Tuning a helical minibinder against a restriction endonuclease

The starting design is a 78-residue minibinder that lays two helices against a mostly helical surface of its target, a restriction endonuclease from unclassified Eubacteriales (possibly a single domain of it). All structures and outcomes here are computed, not measured: each effect on binding is read from a predicted complex and its interface score.

Target sequence: MDGREFERFCAMLLQKNGFTKVQLTQASGDQGVDILAEKGGVQYAIQCKCYSSDLGNTPVQEVNAGRMIYGRHVGVVMTNRYFTRGAKEAAAQTNVLLWDRDTMKDFMRNI

Starting binder sequence: DEEDEDEEDEEERRKRRRFYAELKQDLRRIIARIRRLRREGGEENEKTIEFLAFFARVMLRFFVPDDDVEEEFEAALR

A model of the two together, with the target as the first chain:
């Protein structure tokens, strides 16, 4: 319940920050991808996580697999928290960007 | 080197306080806009209020939980 609300919020932020074709995927089980979006010719597959603690490498691995299934150029994990070193290391080995709490604050300024 | 560590800790604490203060200020600005729109009324303003209320609720829940600001938010929707 709370996760879907956070996903809708993330989609809204993307729309306000120049992303186009922003689309929420269907219910859970969509291969670790919650949002599809495009900007500047780049196609994104995005996972949204609203946790009470910092994120490890698992969401990175999930969205990277989902990115490939959806045929997207770049994976993203968006969160209201921060990422551990393990998550950052996993992202460095893949086409996954990490948009943490600070990044989301910057997106919110365009609301 | 001891002073450097204390300065980094104090700088981190300052950044966290500034982060929360800025988000609370943004959230209070949103609440003030909700109050103004409710005073003005109208169907378009009601749609805008729904949007802003959703945004404020997410900010309170996931980014800056604060009892005083939450009370201000709930009061604005009364």
């Amino acid at each position: 319940m709370d996760g879907r609300e956070f996903e809708r919020f993330c989609a809204m932020l993307l729309q306000k920050n120049g992303f186009t074709k922003v689309q929420l995927t269907q219910a859970s089980g969509d291969q670790g991808v919650d949002i599809l979006a495009e900007k500047g010719g780049v196609q994104y597959a995005i996972q949204c996580k609203c946790y009470s603690s910092d994120l490890g490498n698992t969401p990175v691995q999930e969205v990277n697999a989902g990115r490939m299934i959806y045929g997207r150029h770049v994976g993203v994990v968006m969160t209201n928290r921060y990422f551990t070193r393990g998550a950052k290391e996993a992202a460095a080995q893949t086409n996954v960007l990490l948009w943490d709490r600070d990044t989301m604050k910057d997106f919110m300024r365009n609301i | 080197d001891e002073e450097d560590e204390d300065e980094e800790d104090e700088e981190e604490r300052r950044k966290r306080r500034r982060f929360y203060a800025e988000l609370k200020q943004d959230l209070r600005r949103i609440i003030a806009r909700i109050r103004r729109l409710r005073r003005e009324g109208g169907e378009e303003n009601e749609k805008t209020i729904e949007f802003l209320a959703f945004f404020a609720r997410v900010m309170l829940r996931f980014f800056v939980p604060d009892d005083d600001v939450e009370e201000e938010f709930e009061a604005a929707l009364r």

Binder helix 2 supplies most of the interface. Its F51, F54, F55 and V58 cover a patch around target F9 and M12, while its R57 and R61 pair with an acidic edge formed by target D2 and E5. Binder F62 and F63 settle near target F6 and make backbone hydrogen bonds to target N80 and R101, respectively. From helix 1, binder F19, E22 and L23 rest against target K105, and E22 forms salt bridges with target K105 and R109.

1. K15R/V58M gives a much higher predicted affinity than the start and becomes the baseline, the design on which the next mutant is built. Binder position 15, in helix 1, has no persistent target contact with either side chain. In helix 2, M58 lies against target E5 and F9, as valine did. Helix 1 gains contacts with target M108 and the I111 backbone, while some aromatic packing from helix 2 is lost. The longer, flexible methionine may let the binder seat differently, but neither mutation is tested alone.

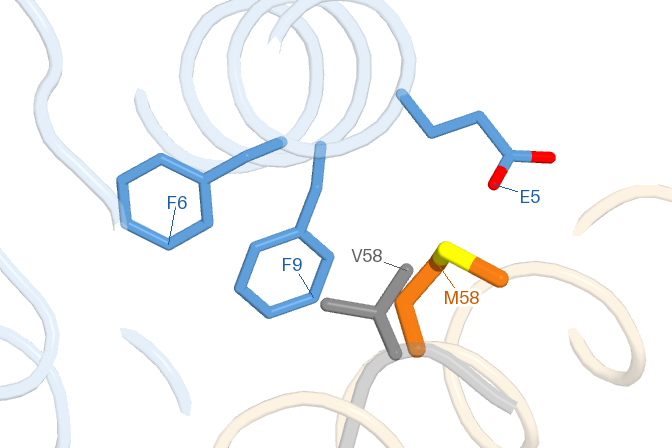
Binder V58M beside target E5, F6 and F9, with the old side chain in gray, the new one in orange and target residues in blue. In every panel, a dashed line is a polar contact in that particular model; some don't hold up in repeat predictions, and the text doesn't count them.

2. E22M/M58F is far inferior to the baseline by the score. Binder E22 had paired with target R109, and M58 had touched target E5 and F9, but the mutant cannot be placed reliably, so its contacts are unknown. Losing the charge, adding a rigid ring, or both could be responsible.

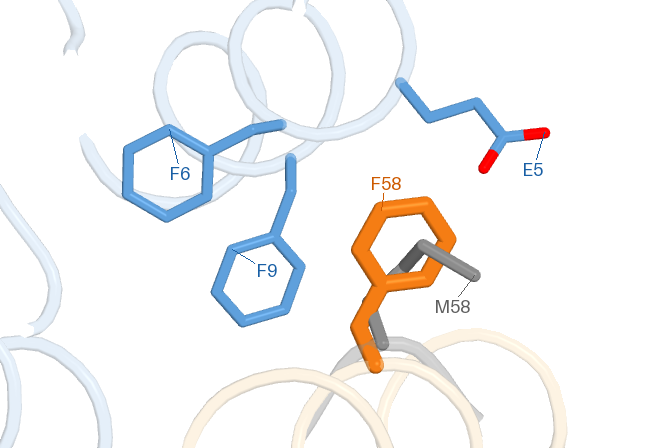
Binder M58F with target E5, F6 and F9.

3. F51Y leaves predicted affinity essentially unchanged, and the baseline keeps F51. Either ring at this helix 2 position leans on target M12 and K16, so the added hydroxyl appears to offer little.

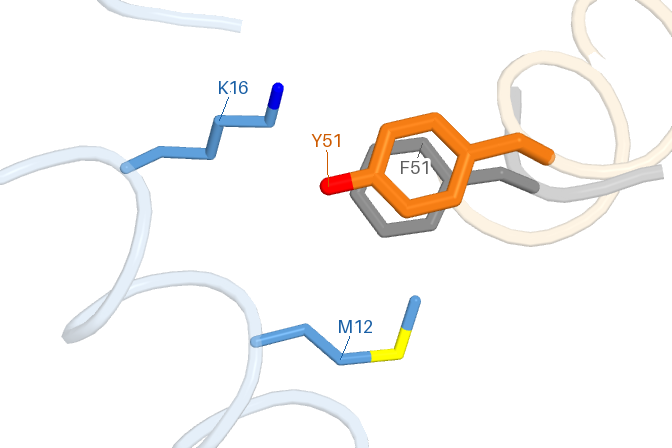
Binder F51Y next to target M12 and K16.

4. With F62K, predicted affinity is much lower. The binder's phenylalanine had nestled among target D2, E5, F6 and C50, with a backbone hydrogen bond to N80. The mutant docks differently, and its lysine meets target I111 instead. This suggests that the ring helps fix the binder's orientation in a way a flexible, charged chain cannot.

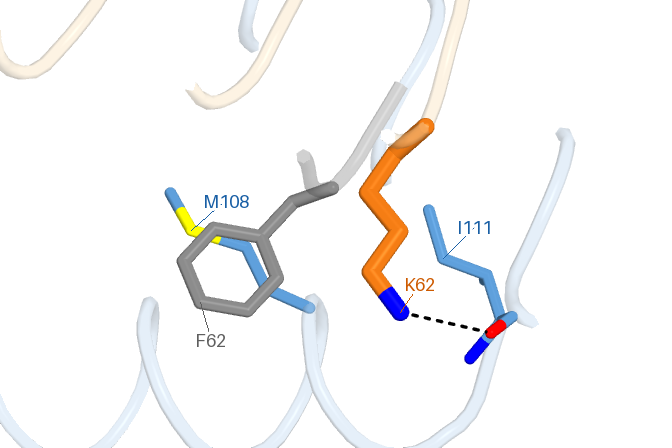
Binder F62K with target M108 and I111, the old binder superimposed on the new pose.

5. F19K/F63Q is far inferior by the score. In the baseline, binder F19 lies along target R101 and K105, and binder F63 fits among target F9, N80, R101, M104 and M108. No trustworthy arrangement emerges for the mutant. Lysine near positive residues and glutamine in a largely nonpolar site are both plausible liabilities.

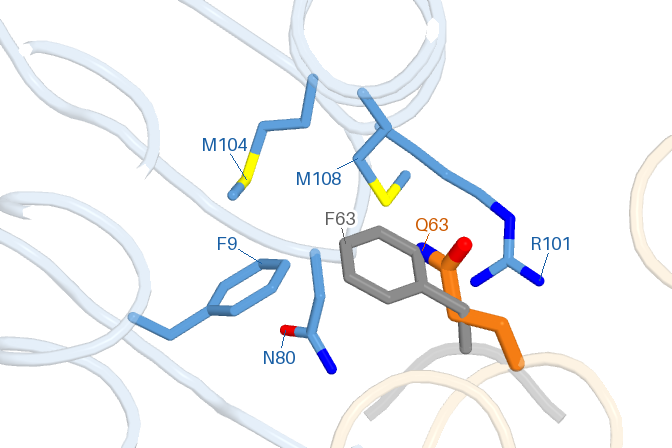
Binder F63Q, overlaid on the earlier design's pose, with target F9, N80, R101, M104 and M108.

6. Predicted affinity is lower for E22G/D26N. These helix 1 acids had formed salt bridges, E22 with target R109 and D26 with target K105. Glycine now only grazes K105, while asparagine hydrogen-bonds to the backbone of target M108. That bond probably fails to repay the lost charge pairing, and glycine may also loosen the helix.

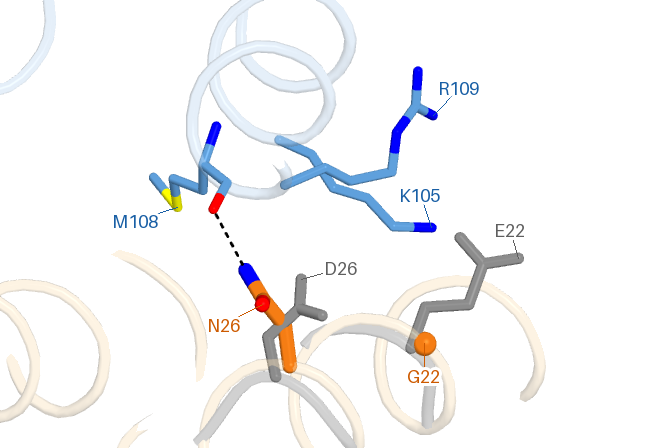
Binder E22G/D26N near target K105, M108 and R109.

7. E22D/D26I is superior by the score, and both mutations join the baseline. The shorter binder D22 pairs with both K105 and R109 of the target, where E22 had bridged only to R109. Binder I26 trades the salt bridge to K105 for packing against target M108 and R109. One acid thus seems able to serve both charges, leaving position 26 free to add nonpolar contact.

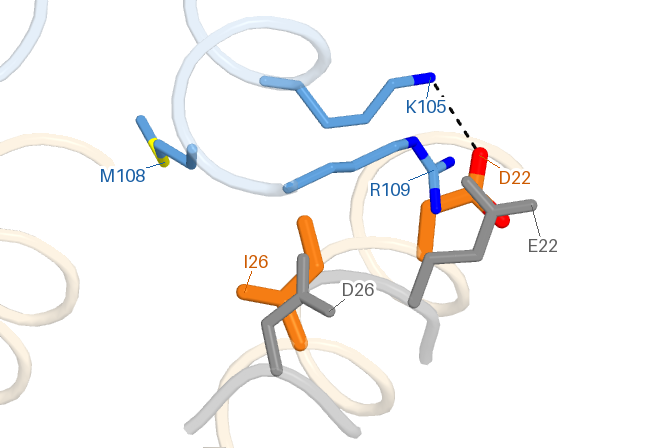
Binder E22D/D26I with target K105, M108 and R109.

8. R61K scores about level with the baseline and is not kept. Lysine preserves the helix 2 salt bridge to target E5, suggesting that either positive side chain will do.

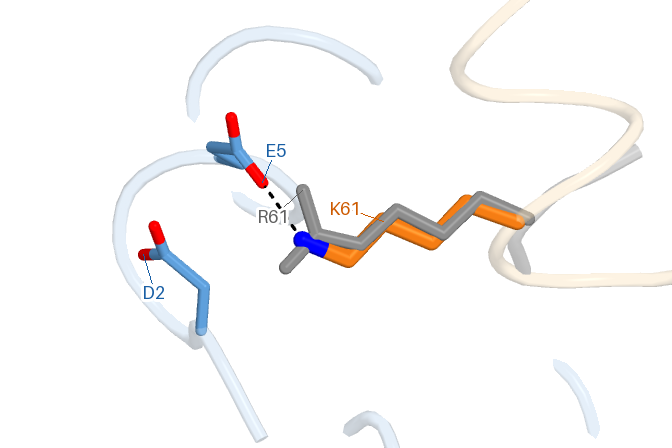
Binder R61K alongside target D2 and E5.

9. R15W/I26Y lowers predicted affinity. Binder R15 rests on target Y82 in the current baseline, whereas tryptophan only brushes Y82 and D102. Binder Y26 touches target M108 and hydrogen-bonds to its backbone, but both it and binder D22 lose contact with target R109. The large ring may disturb this corner, although the tryptophan could share the blame.

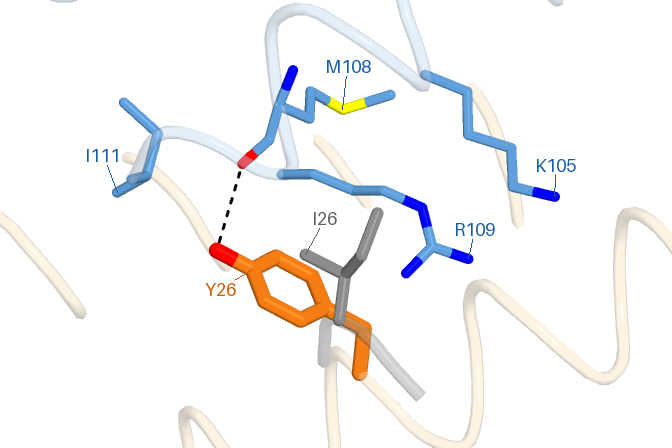
Binder I26Y among target K105, M108, R109 and I111.

10. L52F makes no appreciable difference to the score, so leucine stays. The ring extends from helix 2 to rest on target I111, which leucine hardly reached, but the added contact brings no evident benefit.

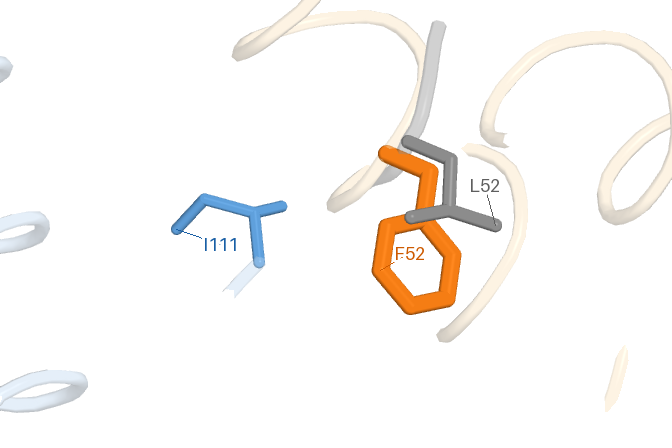
Binder L52F beside target I111.

11. D22E, a return to the original residue, leaves predicted affinity about the same, and D22 remains. Both acids form salt bridges with target K105 and R109. Because this mutant retains I26, it points to D26I as the source of the gain in mutant 7.

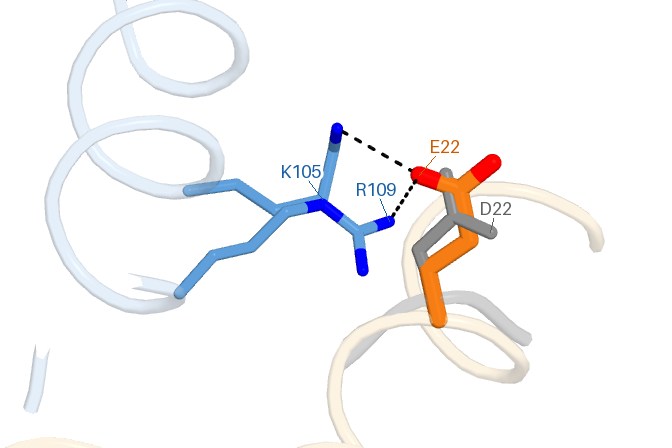
Binder D22E with target K105 and R109.

12. Predicted affinity is higher with F51E, which enters the baseline. Glutamate keeps the contact with target M12 and replaces ring packing on target K16 with a salt bridge. Binder I30 also gains contact with target I111, and binder F54 with target R8 and F9. Since tyrosine made no difference here, matching the lysine's charge is the likely advantage.

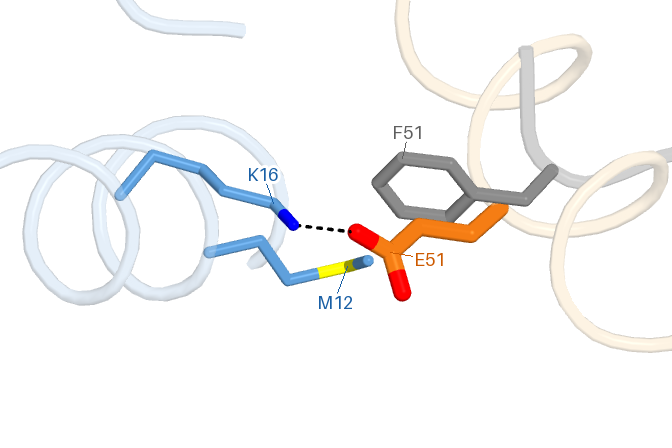
Binder F51E next to target M12 and K16.

13. F63A is inferior to this new baseline by the score. The binder's ring had touched target F6, F9, N80, R101, M104 and M108. Alanine scarcely reaches M108, and the backbone hydrogen bond to R101 is gone. This single mutation shows that F63 matters in the model, presumably because it fills a hydrophobic hollow.

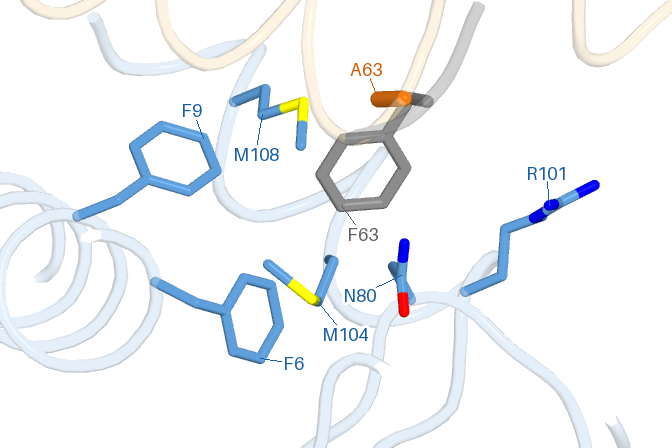
Binder F63A with target F6, F9, N80, R101, M104 and M108.

14. R29Y/F63N comes out lower in predicted affinity. Binder R29, in helix 1, had hydrogen-bonded to the backbone of target R109, but tyrosine finds no lasting partner. Binder N63 keeps the backbone bond to target R101 and adds a further hydrogen bond to it, yet loses the ring's packing. Polar bonding seems a poor substitute, though either mutation may contribute to the drop.

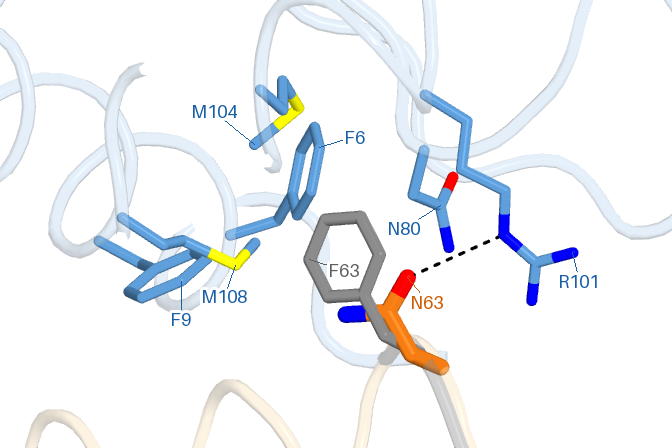
Binder F63N amid target F6, F9, N80, R101, M104 and M108.

15. R35L/R36Q is on a par with the baseline by the score and is not carried forward. Neither helix 1 position engages the target consistently before or after, which probably explains the indifference.

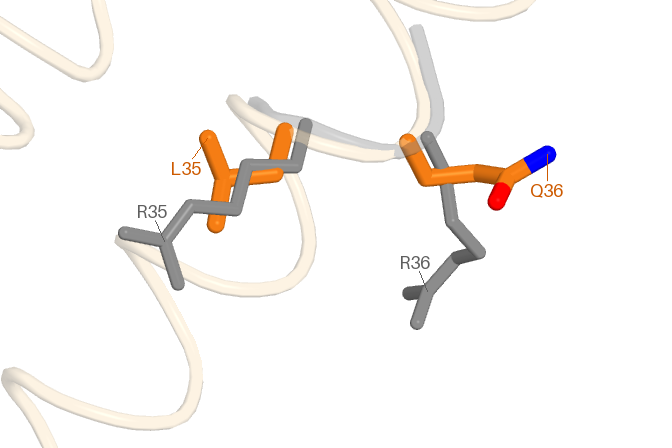
Binder R35L/R36Q, with no target residue near enough to draw.

16. With K47A, predicted affinity holds roughly steady, and the baseline stands. Neither lysine nor alanine at this helix 2 position maintains contact with the target.

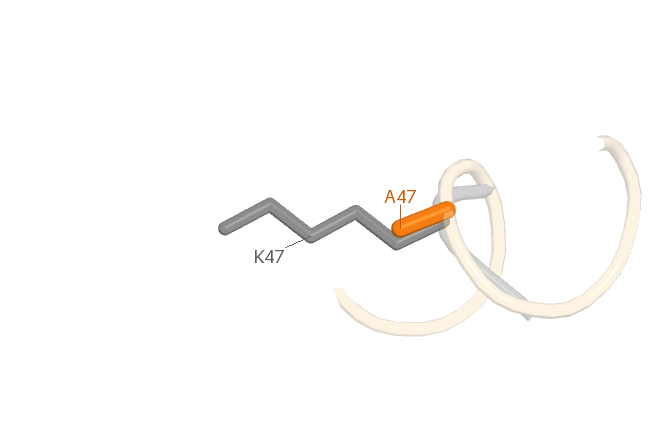
Binder K47A, with no target residue within drawing range.

The best design overall is mutant 12, which carries K15R/E22D/D26I/F51E/V58M. It is far superior to the start by the score, and its interface is predicted with confidence.

Final binder sequence: DEEDEDEEDEEERRRRRRFYADLKQILRRIIARIRRLRREGGEENEKTIEELAFFARMMLRFFVPDDDVEEEFEAALR

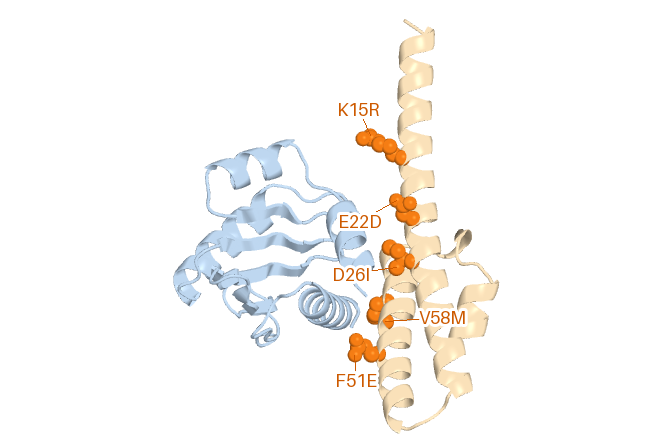
The whole final complex, with the target in pale blue, the binder in pale orange and side chains that differ from the start as orange spheres.

For this target, the predictions favor a hydrophobic center bordered by complementary charges. Binder F62 and F63 supply aromatic anchors around target F6, with backbone hydrogen bonds to target N80 and R101. Binder F54, F55, M58 and M59 cover target F9 and its neighbors. On helix 1, F19 lies along target R101 and K105, and a moderately sized nonpolar residue, isoleucine, suits position 26 against target M108 and R109.

Around that center, the models favor either acid at binder position 22 for target K105 and R109, glutamate at 51 for target K16, and arginine or lysine at 61 for target E5. They argue against lysine at binder position 62 and small or polar residues at 63. Removing the acid at 22, or placing large rings at 26 or 58, also looks unfavorable, though that evidence comes only from paired mutations. The changes tried away from the interface, at binder positions 35, 36 and 47, offer no predicted gain.